The binding site examined here, on the bacterial small ribosomal subunit protein bS16, poses a problem of mixed chemistry. Its helices and loops set leucine, valine and proline among lysines, glutamate and other polar residues, so a binder must cover nonpolar surface while accommodating groups that are costly to take out of water. The binder is a nanobody, varied by a script that mutates the best design so far. All structures and effects on binding are computed, not measured.

Target sequence: MVKIRLRRMGSKFRPVYKIVAADARAPRDGKFIEALGHYNPNSKELVLNKELVEKWLSQGAKPTDTVANLLKKQK

Starting nanobody: EVQLVESGGGLVQPGGSLRLSCAASGFDFALYTMSWVRQAPGKGLEWIGRILILGLTDYNPSLKSLVTISRDNSKNTLYLQMNSLRAEDTATYYCAKGRGIGGGGGYGLDGLDYWGQGTTVTVSS

Predicted starting complex, target first:
């Protein structure tokens, strides 16, 4: 099963996240299939490749609750 | 408890324009793909197009020059803008709920599980 989830990047004091399609069995911060965007929780900057995100969603990929909430806020 | 209520239909002259609205309730609208479908009198269902969760659109190729689908997630409302209307565009127009996040999504009529009552558009001189 493929998930759309956050992958931690950046420093331990100022983490940023890559938004990725990954196998559900893979470690959160390990191997992933495709990068879909990034999210900075401090600045609230959210960048998505909308076409790639929609492709994975149409193929049945399931976002984590955190990612689903970010998608609801996207304009 | 899912409700979809279309409005904005009526009589319009050839060459005219019309915007239909669909008010949605009973589900988390922002997380669902939404479609417009029409049925001309005595004919089958014709899929018009869909709008995806992030706002990308897919259209029936035969209608893509005539229609624009948009959504306003803050108002739980789906829109269909139609331009350069012709007599053959006379139909009942339906708003339909597609699959949500994680359910995958079919093209066309696949995966449309809840439908509104429809609003009638008549294009006549």
């Amino acid at each position: 099963m493929v998930k759309i989830r956050l992958r931690r990047m950046g420093s331990k004091f100022r983490p940023v996240y890559k938004i990725v399609a990954a196998d559900a069995r893979a470690p959160r911060d390990g191997k992933f299939i495709e990068a879909l965007g990034h999210y900075n929780p401090n600045s609230k900057e959210l960048v998505l490749n909308k076409e790639l995100v929609e492709k994975w969603l149409s193929q049945g990929a399931k976002p984590t609750d955190t990612v689903a909430n970010l998608l609801k806020k996207q304009k | 408890e899912v409700q979809l209520v279309e409005s904005g239909g009526g009589l319009v002259q050839p060459g005219g324009s019309l915007r239909l609205s669909c008010a949605a309730s009973g589900f988390d609208f922002a997380l669902y793909t939404m479609s417009w479908v029409r049925q001309a009198p005595g004919k089958g269902l014709e899929w018009i197009g869909r709008i995806l969760i992030l706002g990308l659109t897919d259209y029936n190729p035969s209608l893509k020059s005539l229609v624009t689908i948009s959504r306003d997630n803050s108002k739980n409302t789906l829109y269909l803008q139609m331009n350069s209307l012709r007599a053959e565009d006379t139909a009942t127009y339906y708003c339909a709920k597609g699959r949500g996040i994680g359910g995958g999504g079919g093209y066309g009529l696949d995966g449309l599980d809840y439908w509104g009552q429809g609003t009638t558009v008549t294009v006549s001189s």

Numbering is sequential along each chain and follows no antibody scheme. In the starting model, the nanobody's CDR2 loop gathers around target E54, with binder L54 reaching toward target V53 and L71. In CDR1, D28 and L31 meet target K72. In CDR3, I101 rests on target L57 and P63, and G105 touches target S58.

The first variant combines L52H in CDR2 with G105I in CDR3, and the modelled interaction gets weaker. Binder L52 originally lies against target E54, while G105 makes a main-chain hydrogen bond with the backbone of target S58. A branched side chain may restrict the glycine-rich loop, but the variant has no reliable placement on the target, and neither mutation can be blamed alone.

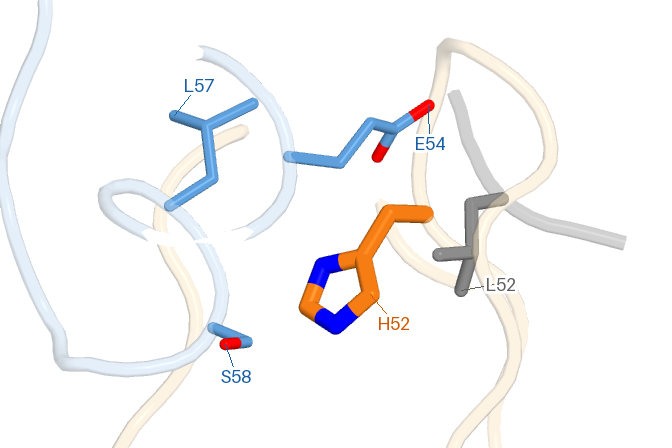
L52H, with the old side chain in gray, the new one in orange, and target E54, L57 and S58 in blue. These views use one predicted model apiece and draw its polar contacts as dashes; a bond that most other predictions lack is treated as absent in the text.

L54D, made alone in CDR2, leaves the modelled interaction much weaker. The leucine fits among target K50, V53, E54, L71 and Q74, whereas the aspartate variant has no dependable binding position. The likely cost is twofold: nonpolar packing is removed, and a negative charge is brought near target E54.

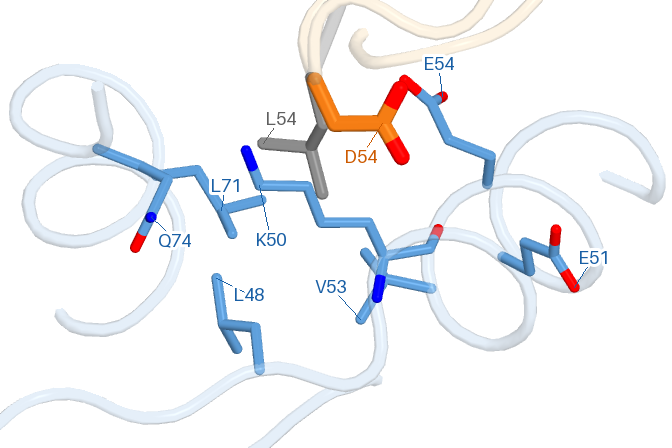
L54D laid onto the earlier pose, among target K50, V53, E54, L71 and Q74.

With L52F, L54W, G55H and L56R together in CDR2, the modelled interaction gets stronger, and this variant becomes the best design so far. Binder W54 keeps the leucine's neighbours, extends to target L48 and hydrogen bonds to the backbone of target L71 and Q74. Binder R56 replaces packing against target E51 and E54 with a salt bridge to E54. Binder F52 still lies on that glutamate, and H55 finds no lasting partner. The nanobody shifts, losing the backbone hydrogen bonds of its I53 and G105. The larger ring and the charge pair plausibly outweigh those losses, although neither is tested separately.

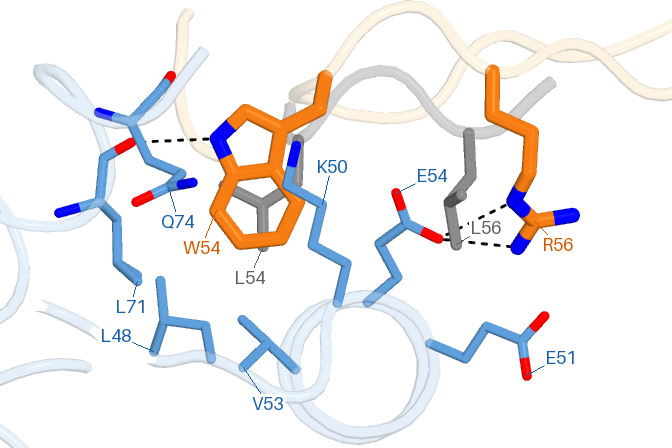
L54W and L56R beside target L48, E51, E54, L71 and Q74.

The set F52L, W54L, R56S and G100N weakens the modelled interaction. Leucine at binder position 54 gives up target L48 and the tryptophan's bonds to the target backbone. Binder S56 hydrogen bonds to target E54 but cannot balance its charge. In the shifted complex, binder L52 adds target S58 and N100 in CDR3 grazes target K62, yet these and other new contacts apparently fail to compensate.

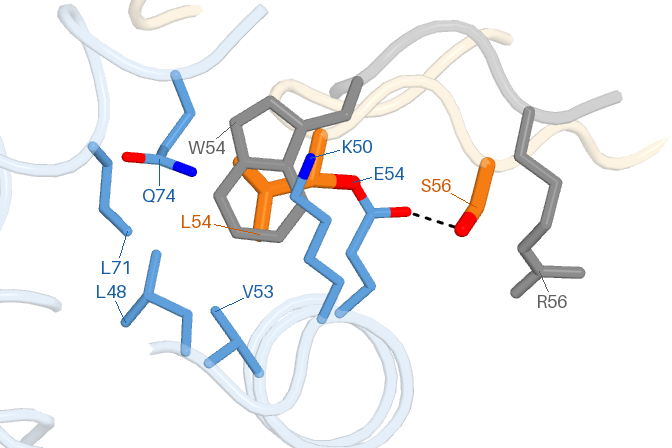
W54L and R56S with target L48, V53, E54, L71 and Q74.

A30Y and T33H in CDR1, I53W in CDR2 and G100Q in CDR3 give a weaker modelled interaction. Binder Y30 spreads from target K72 onto A68 and L71, and W53 reaches beyond target L57 to L48, V53 and L71, while H33 and Q100 remain unengaged. As the nanobody moves, its D28 loses a salt bridge with target K72 and its W54 loses target L48. The added bulk may therefore displace contacts more useful than those it creates.

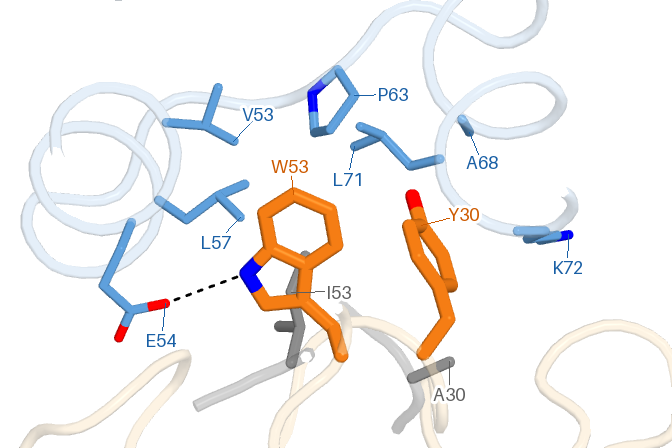
I53W and A30Y against target V53, L57, A68, L71 and K72.

When A30G is paired with I53N, the modelled interaction becomes far weaker. Binder A30 and I53 previously touch target K72 and L57, respectively, and the variant cannot be placed with confidence. Removing a methyl group and exchanging a hydrocarbon for an amide could both erode that packing.

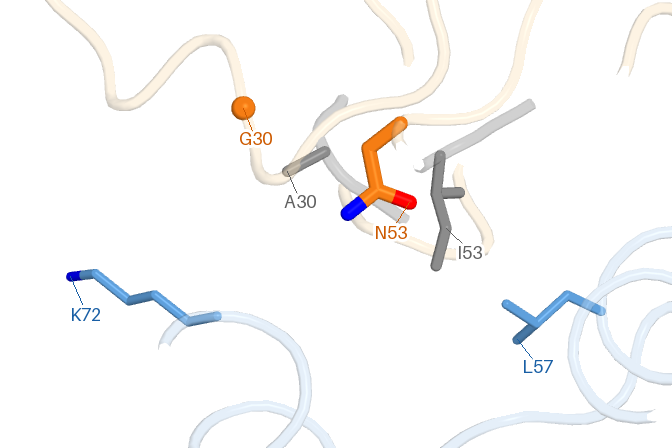
I53N and A30G near target L57 and K72.

The single mutation F52G makes the modelled interaction weaker. The phenyl ring lies against target E54, which glycine scarcely reaches, and binder W54 also loses its hydrogen bond to the backbone of target Q74. This suggests that a side chain at position 52 both supplies contact and helps hold the rest of CDR2 in place.

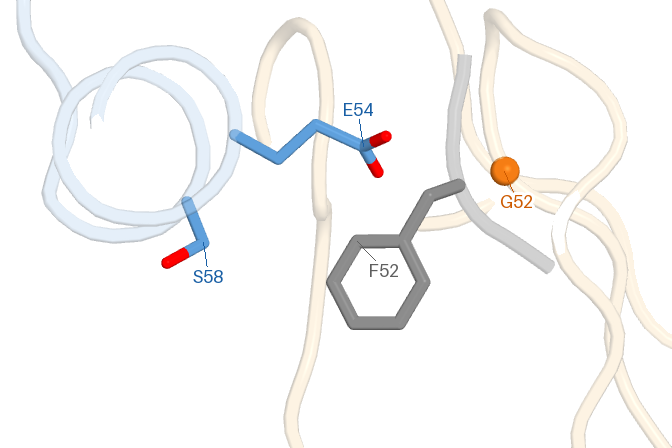
F52G beside target E54 and S58.

Combining I53F, W54S and R56Y with R99S in CDR3 greatly weakens the modelled interaction. No reliable arrangement emerges, so only the former contacts offer a clue. Serine is probably too small to fill the space of binder W54, and tyrosine cannot reproduce the salt bridge to target E54. Binder R99 has no persistent target contact to lose.

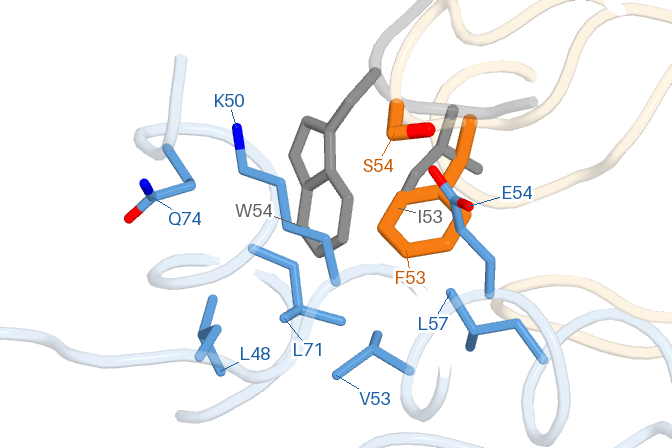
W54S and I53F superimposed on the earlier pose, with target L48, V53, E54, L57 and L71.

For W54L with R56Y, the modelled interaction is much weaker, and the nanobody's position becomes uncertain. The pair removes both the indole that reaches target L48 and the charge that meets target E54. Leucine at binder position 54 supports a defined complex in the starting design, so the severity probably involves the tyrosine or the combination.

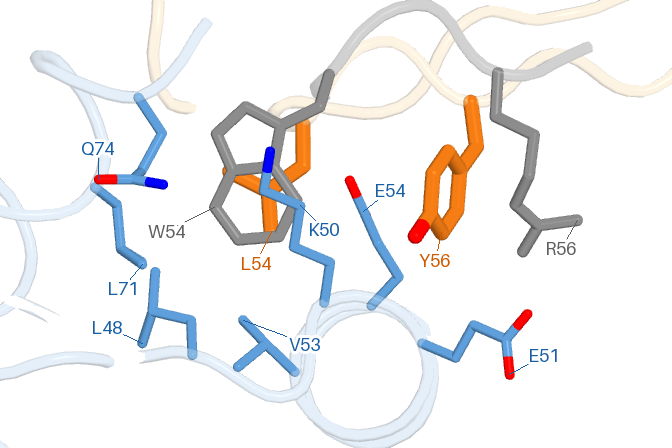
W54L and R56Y among target L48, K50, E51, E54 and L71.

A variant carrying T33V, F52L, W54L and G100N has a weaker modelled interaction. Binder L54 retains target V53, E54 and Q74 but lacks the tryptophan's contacts with L48, K50 and L71. Binder L52 moves from target E54 to S58, V33 stays out of contact, and N100 only brushes target K62. Although unchanged, binder R56 loses its salt bridge as the nanobody shifts, suggesting that this pairing depends on its neighbours.

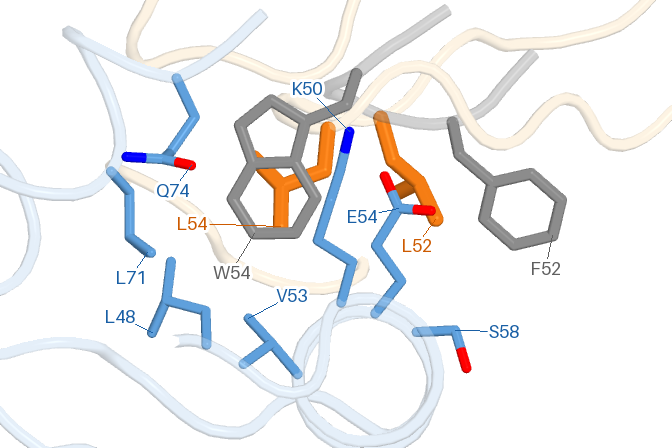
W54L and F52L with target L48, V53, E54, S58 and Q74.

L31S, R56I, G100T and G102Y, spread over all three loops, sharply weaken the modelled interaction. Beforehand, binder L31 covers target L71 and K72, R56 pairs with target E54, and G102 skims target S58. Lost packing, lost charge and added bulk could each matter, but without a trustworthy complex their roles remain open.

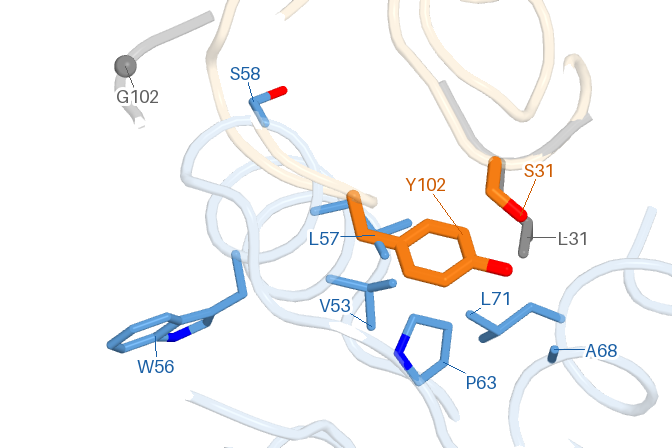
G102Y and L31S laid onto the earlier pose, near target L57, S58, P63, A68 and L71.

After L31I, R56K, G100S and I101L, the modelled interaction is far weaker, with no well-defined placement. These mutations largely preserve chemical class, and neither CDR3 residue has a steady target partner beforehand. Shape may matter where binder L31 meets target L71 and K72, and lysine lacks arginine's broad hydrogen-bonding group for target E54. Still, the contacts do not explain so large a loss.

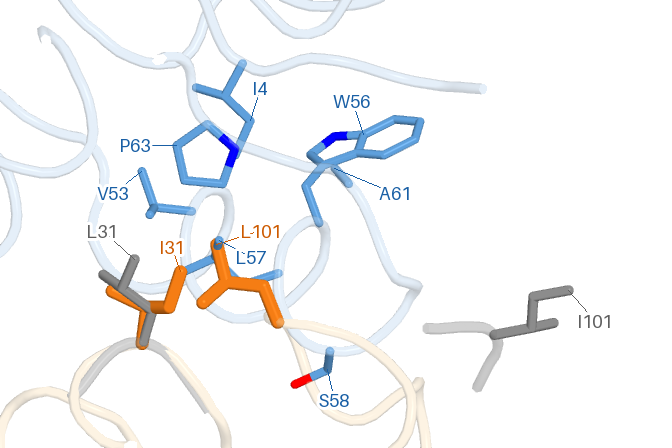
I101L and L31I overlaid on the earlier pose, with target V53, W56, L57, S58 and P63.

F52L, W54L, R56Y and G100E together produce a much weaker modelled interaction. The variant finds no convincing position, and it lacks the tryptophan and arginine that engage the region around target E54. Because W54L with R56Y already causes a large loss, little can be learned about glutamate at the previously unengaged binder position 100.

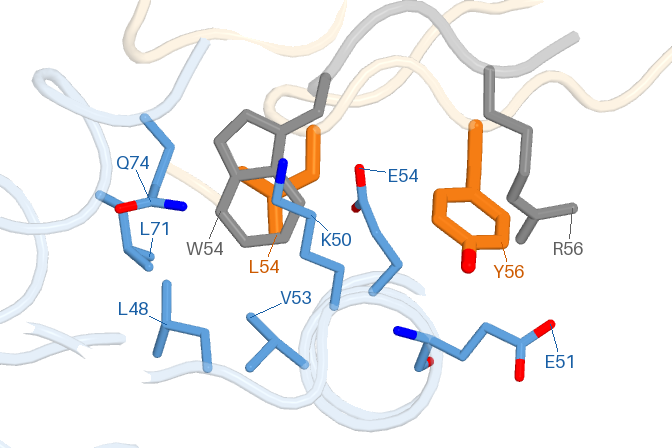
W54L and R56Y beside target K50, E51, V53, E54 and Q74.

With D28K alone in CDR1, the modelled interaction gets far weaker. The aspartate forms a salt bridge with target K72, so lysine would put like charges where opposite ones had been. Repulsion is a reasonable inference, although the variant's placement is too uncertain to show it.

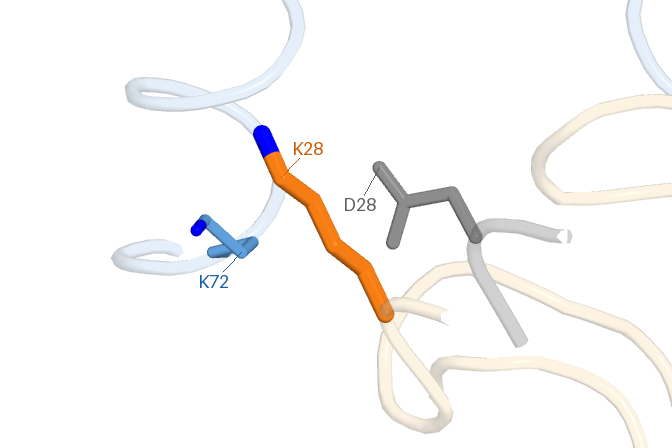
D28K next to target K72.

Joining T33G to F52L, W54L and R56Y makes the modelled interaction much weaker, and no dependable complex results. Binder T33 has no lasting target contact, whereas the three original CDR2 side chains all meet target E54. The recurring W54L and R56Y pair could account for the loss without any contribution from glycine.

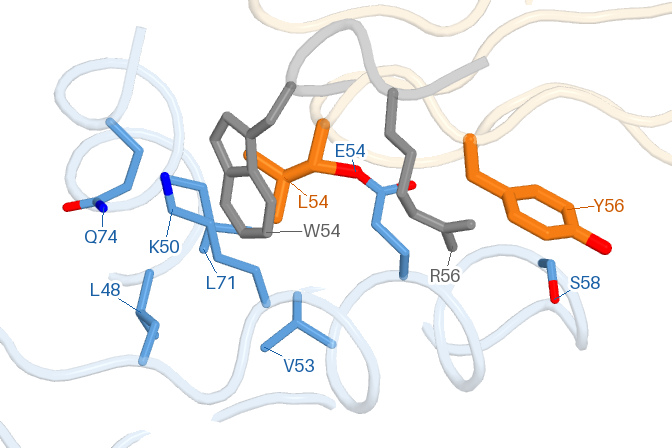
W54L and R56Y with target L48, E54, S58, L71 and Q74.

A30E, L31R, R56N and G100A yield a far weaker modelled interaction. The CDR1 mutations put charges where binder A30 and L31 pack around target L71 and K72, and asparagine removes the charge facing target E54. Binder R31 might also be repelled by target K72, but the new contacts cannot be established.

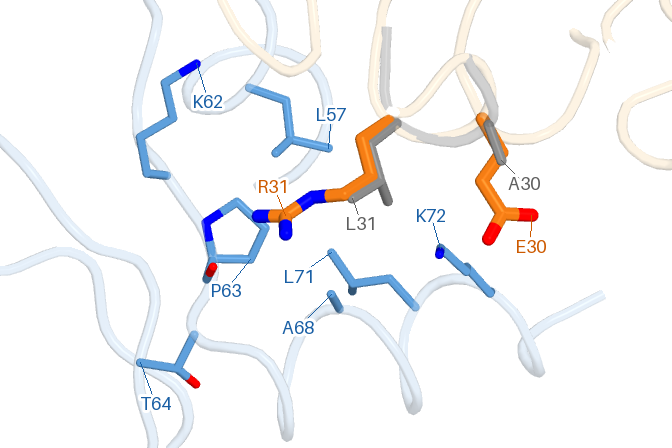
L31R and A30E laid onto the earlier pose, near target L57, K62, A68, L71 and K72.

G100D, a single mutation in CDR3, strengthens the modelled interaction and is carried into the best design so far. Where glycine has no regular partner, aspartate forms a salt bridge with target K62. Packing also appears between binder D28 and target K72, binder L31 and target A68, and binder I53 and target L71. Asparagine here only grazes the lysine in earlier variants, which suggests that charge helps secure this edge of the site.

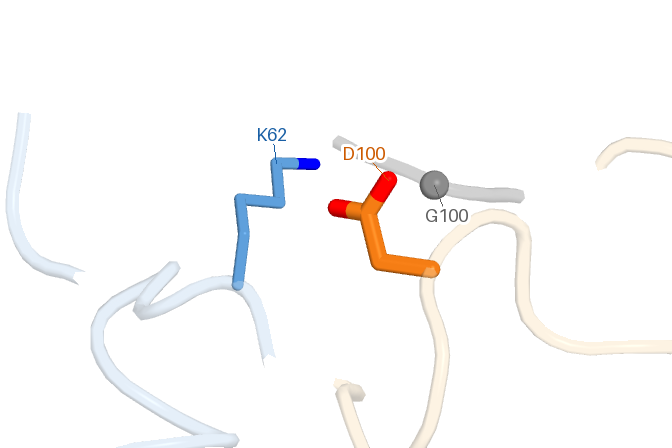
G100D and target K62, with the old binder laid onto the new pose.

At the neighbouring position, I101R makes the modelled interaction much weaker. Isoleucine rests on target P63, whereas arginine brings its positive charge close to target K62. The mutation thus appears to trade nonpolar contact for repulsion from the same lysine that attracts binder D100.

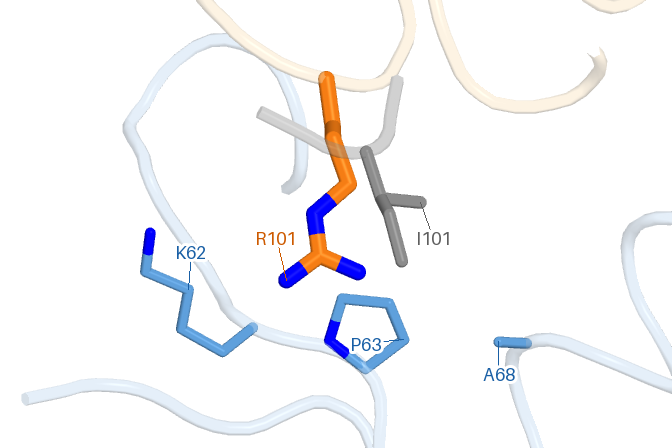
I101R near target K62, P63 and A68.

With F52Y and I53K in CDR2, the modelled interaction gets stronger, and both mutations are kept. Binder F52 by now only skims target E54 and S58, while tyrosine packs against both and against L57. Binder position 53 exchanges contact with target L71 for packing along K72 and hydrogen bonds with E54 and the backbone of Q74. The nanobody shifts, adding bonds from its W54 and R56 backbones to target E54 but losing the D28 salt bridge. A better-seated CDR2 may explain the gain, which cannot be assigned to either mutation alone.

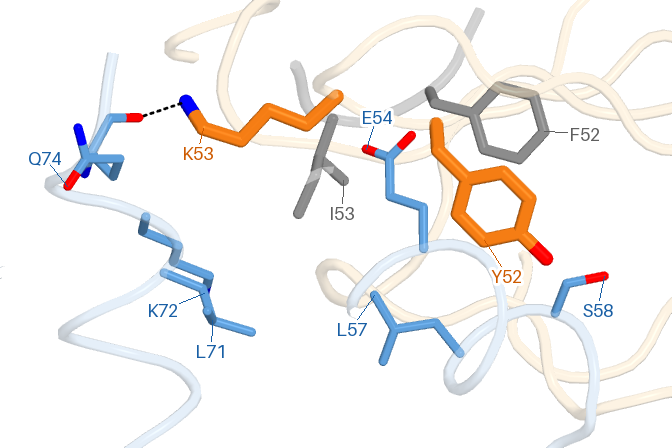
I53K and F52Y among target E54, L57, S58, L71, K72 and Q74.

This variant is the best design overall, differing from the start by L52Y, I53K, L54W, G55H, L56R and G100D. Its modelled interaction is far stronger than that of the starting nanobody, and its interface is predicted with moderate confidence.

Final sequence: EVQLVESGGGLVQPGGSLRLSCAASGFDFALYTMSWVRQAPGKGLEWIGRIYKWHRTDYNPSLKSLVTISRDNSKNTLYLQMNSLRAEDTATYYCAKGRDIGGGGGYGLDGLDYWGQGTTVTVSS

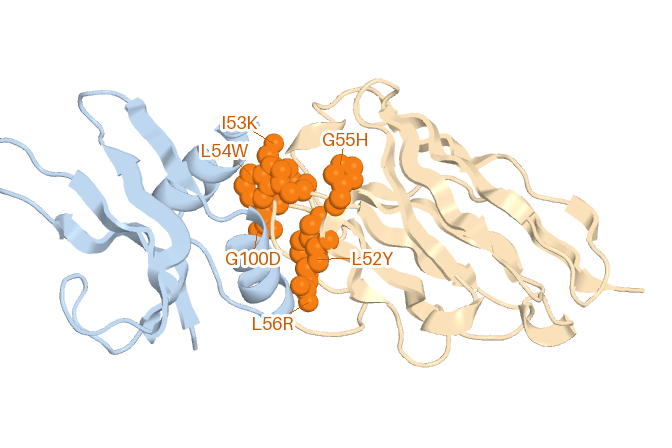
The final complex, with the target in pale blue, the binder in pale orange and side chains that differ from the start as orange spheres.

The predictions favor an interface carried by CDR2, whose backbone at positions 53, 54 and 56 hydrogen bonds to target E54. Tryptophan is preferred at binder position 54, where it can cover target L48, V53 and L71 while bonding to the target backbone. An aromatic ring suits position 52, and lysine suits 53 when paired with tyrosine there. Arginine is favored at 56, although never tested alone. It first forms a salt bridge with target E54, and in the final model lies along target E54, K55 and S58, hydrogen bonding to the serine as binder D58 also does.

Around this core, the predictions favor nonpolar side chains at binder positions 31 and 101, which end up against target K72 and target L57 and L71, respectively. They also favor aspartate at 100, although its salt bridge with target K62 is not among the final model's main contacts. They argue against aspartate at binder position 54, glycine at 52, and positive charge at 28 or 101 near the target's lysines. Replacing binder W54 and R56 together is consistently unfavorable, and extra bulk at 30 and 53 deserves caution because it may dislodge existing contacts.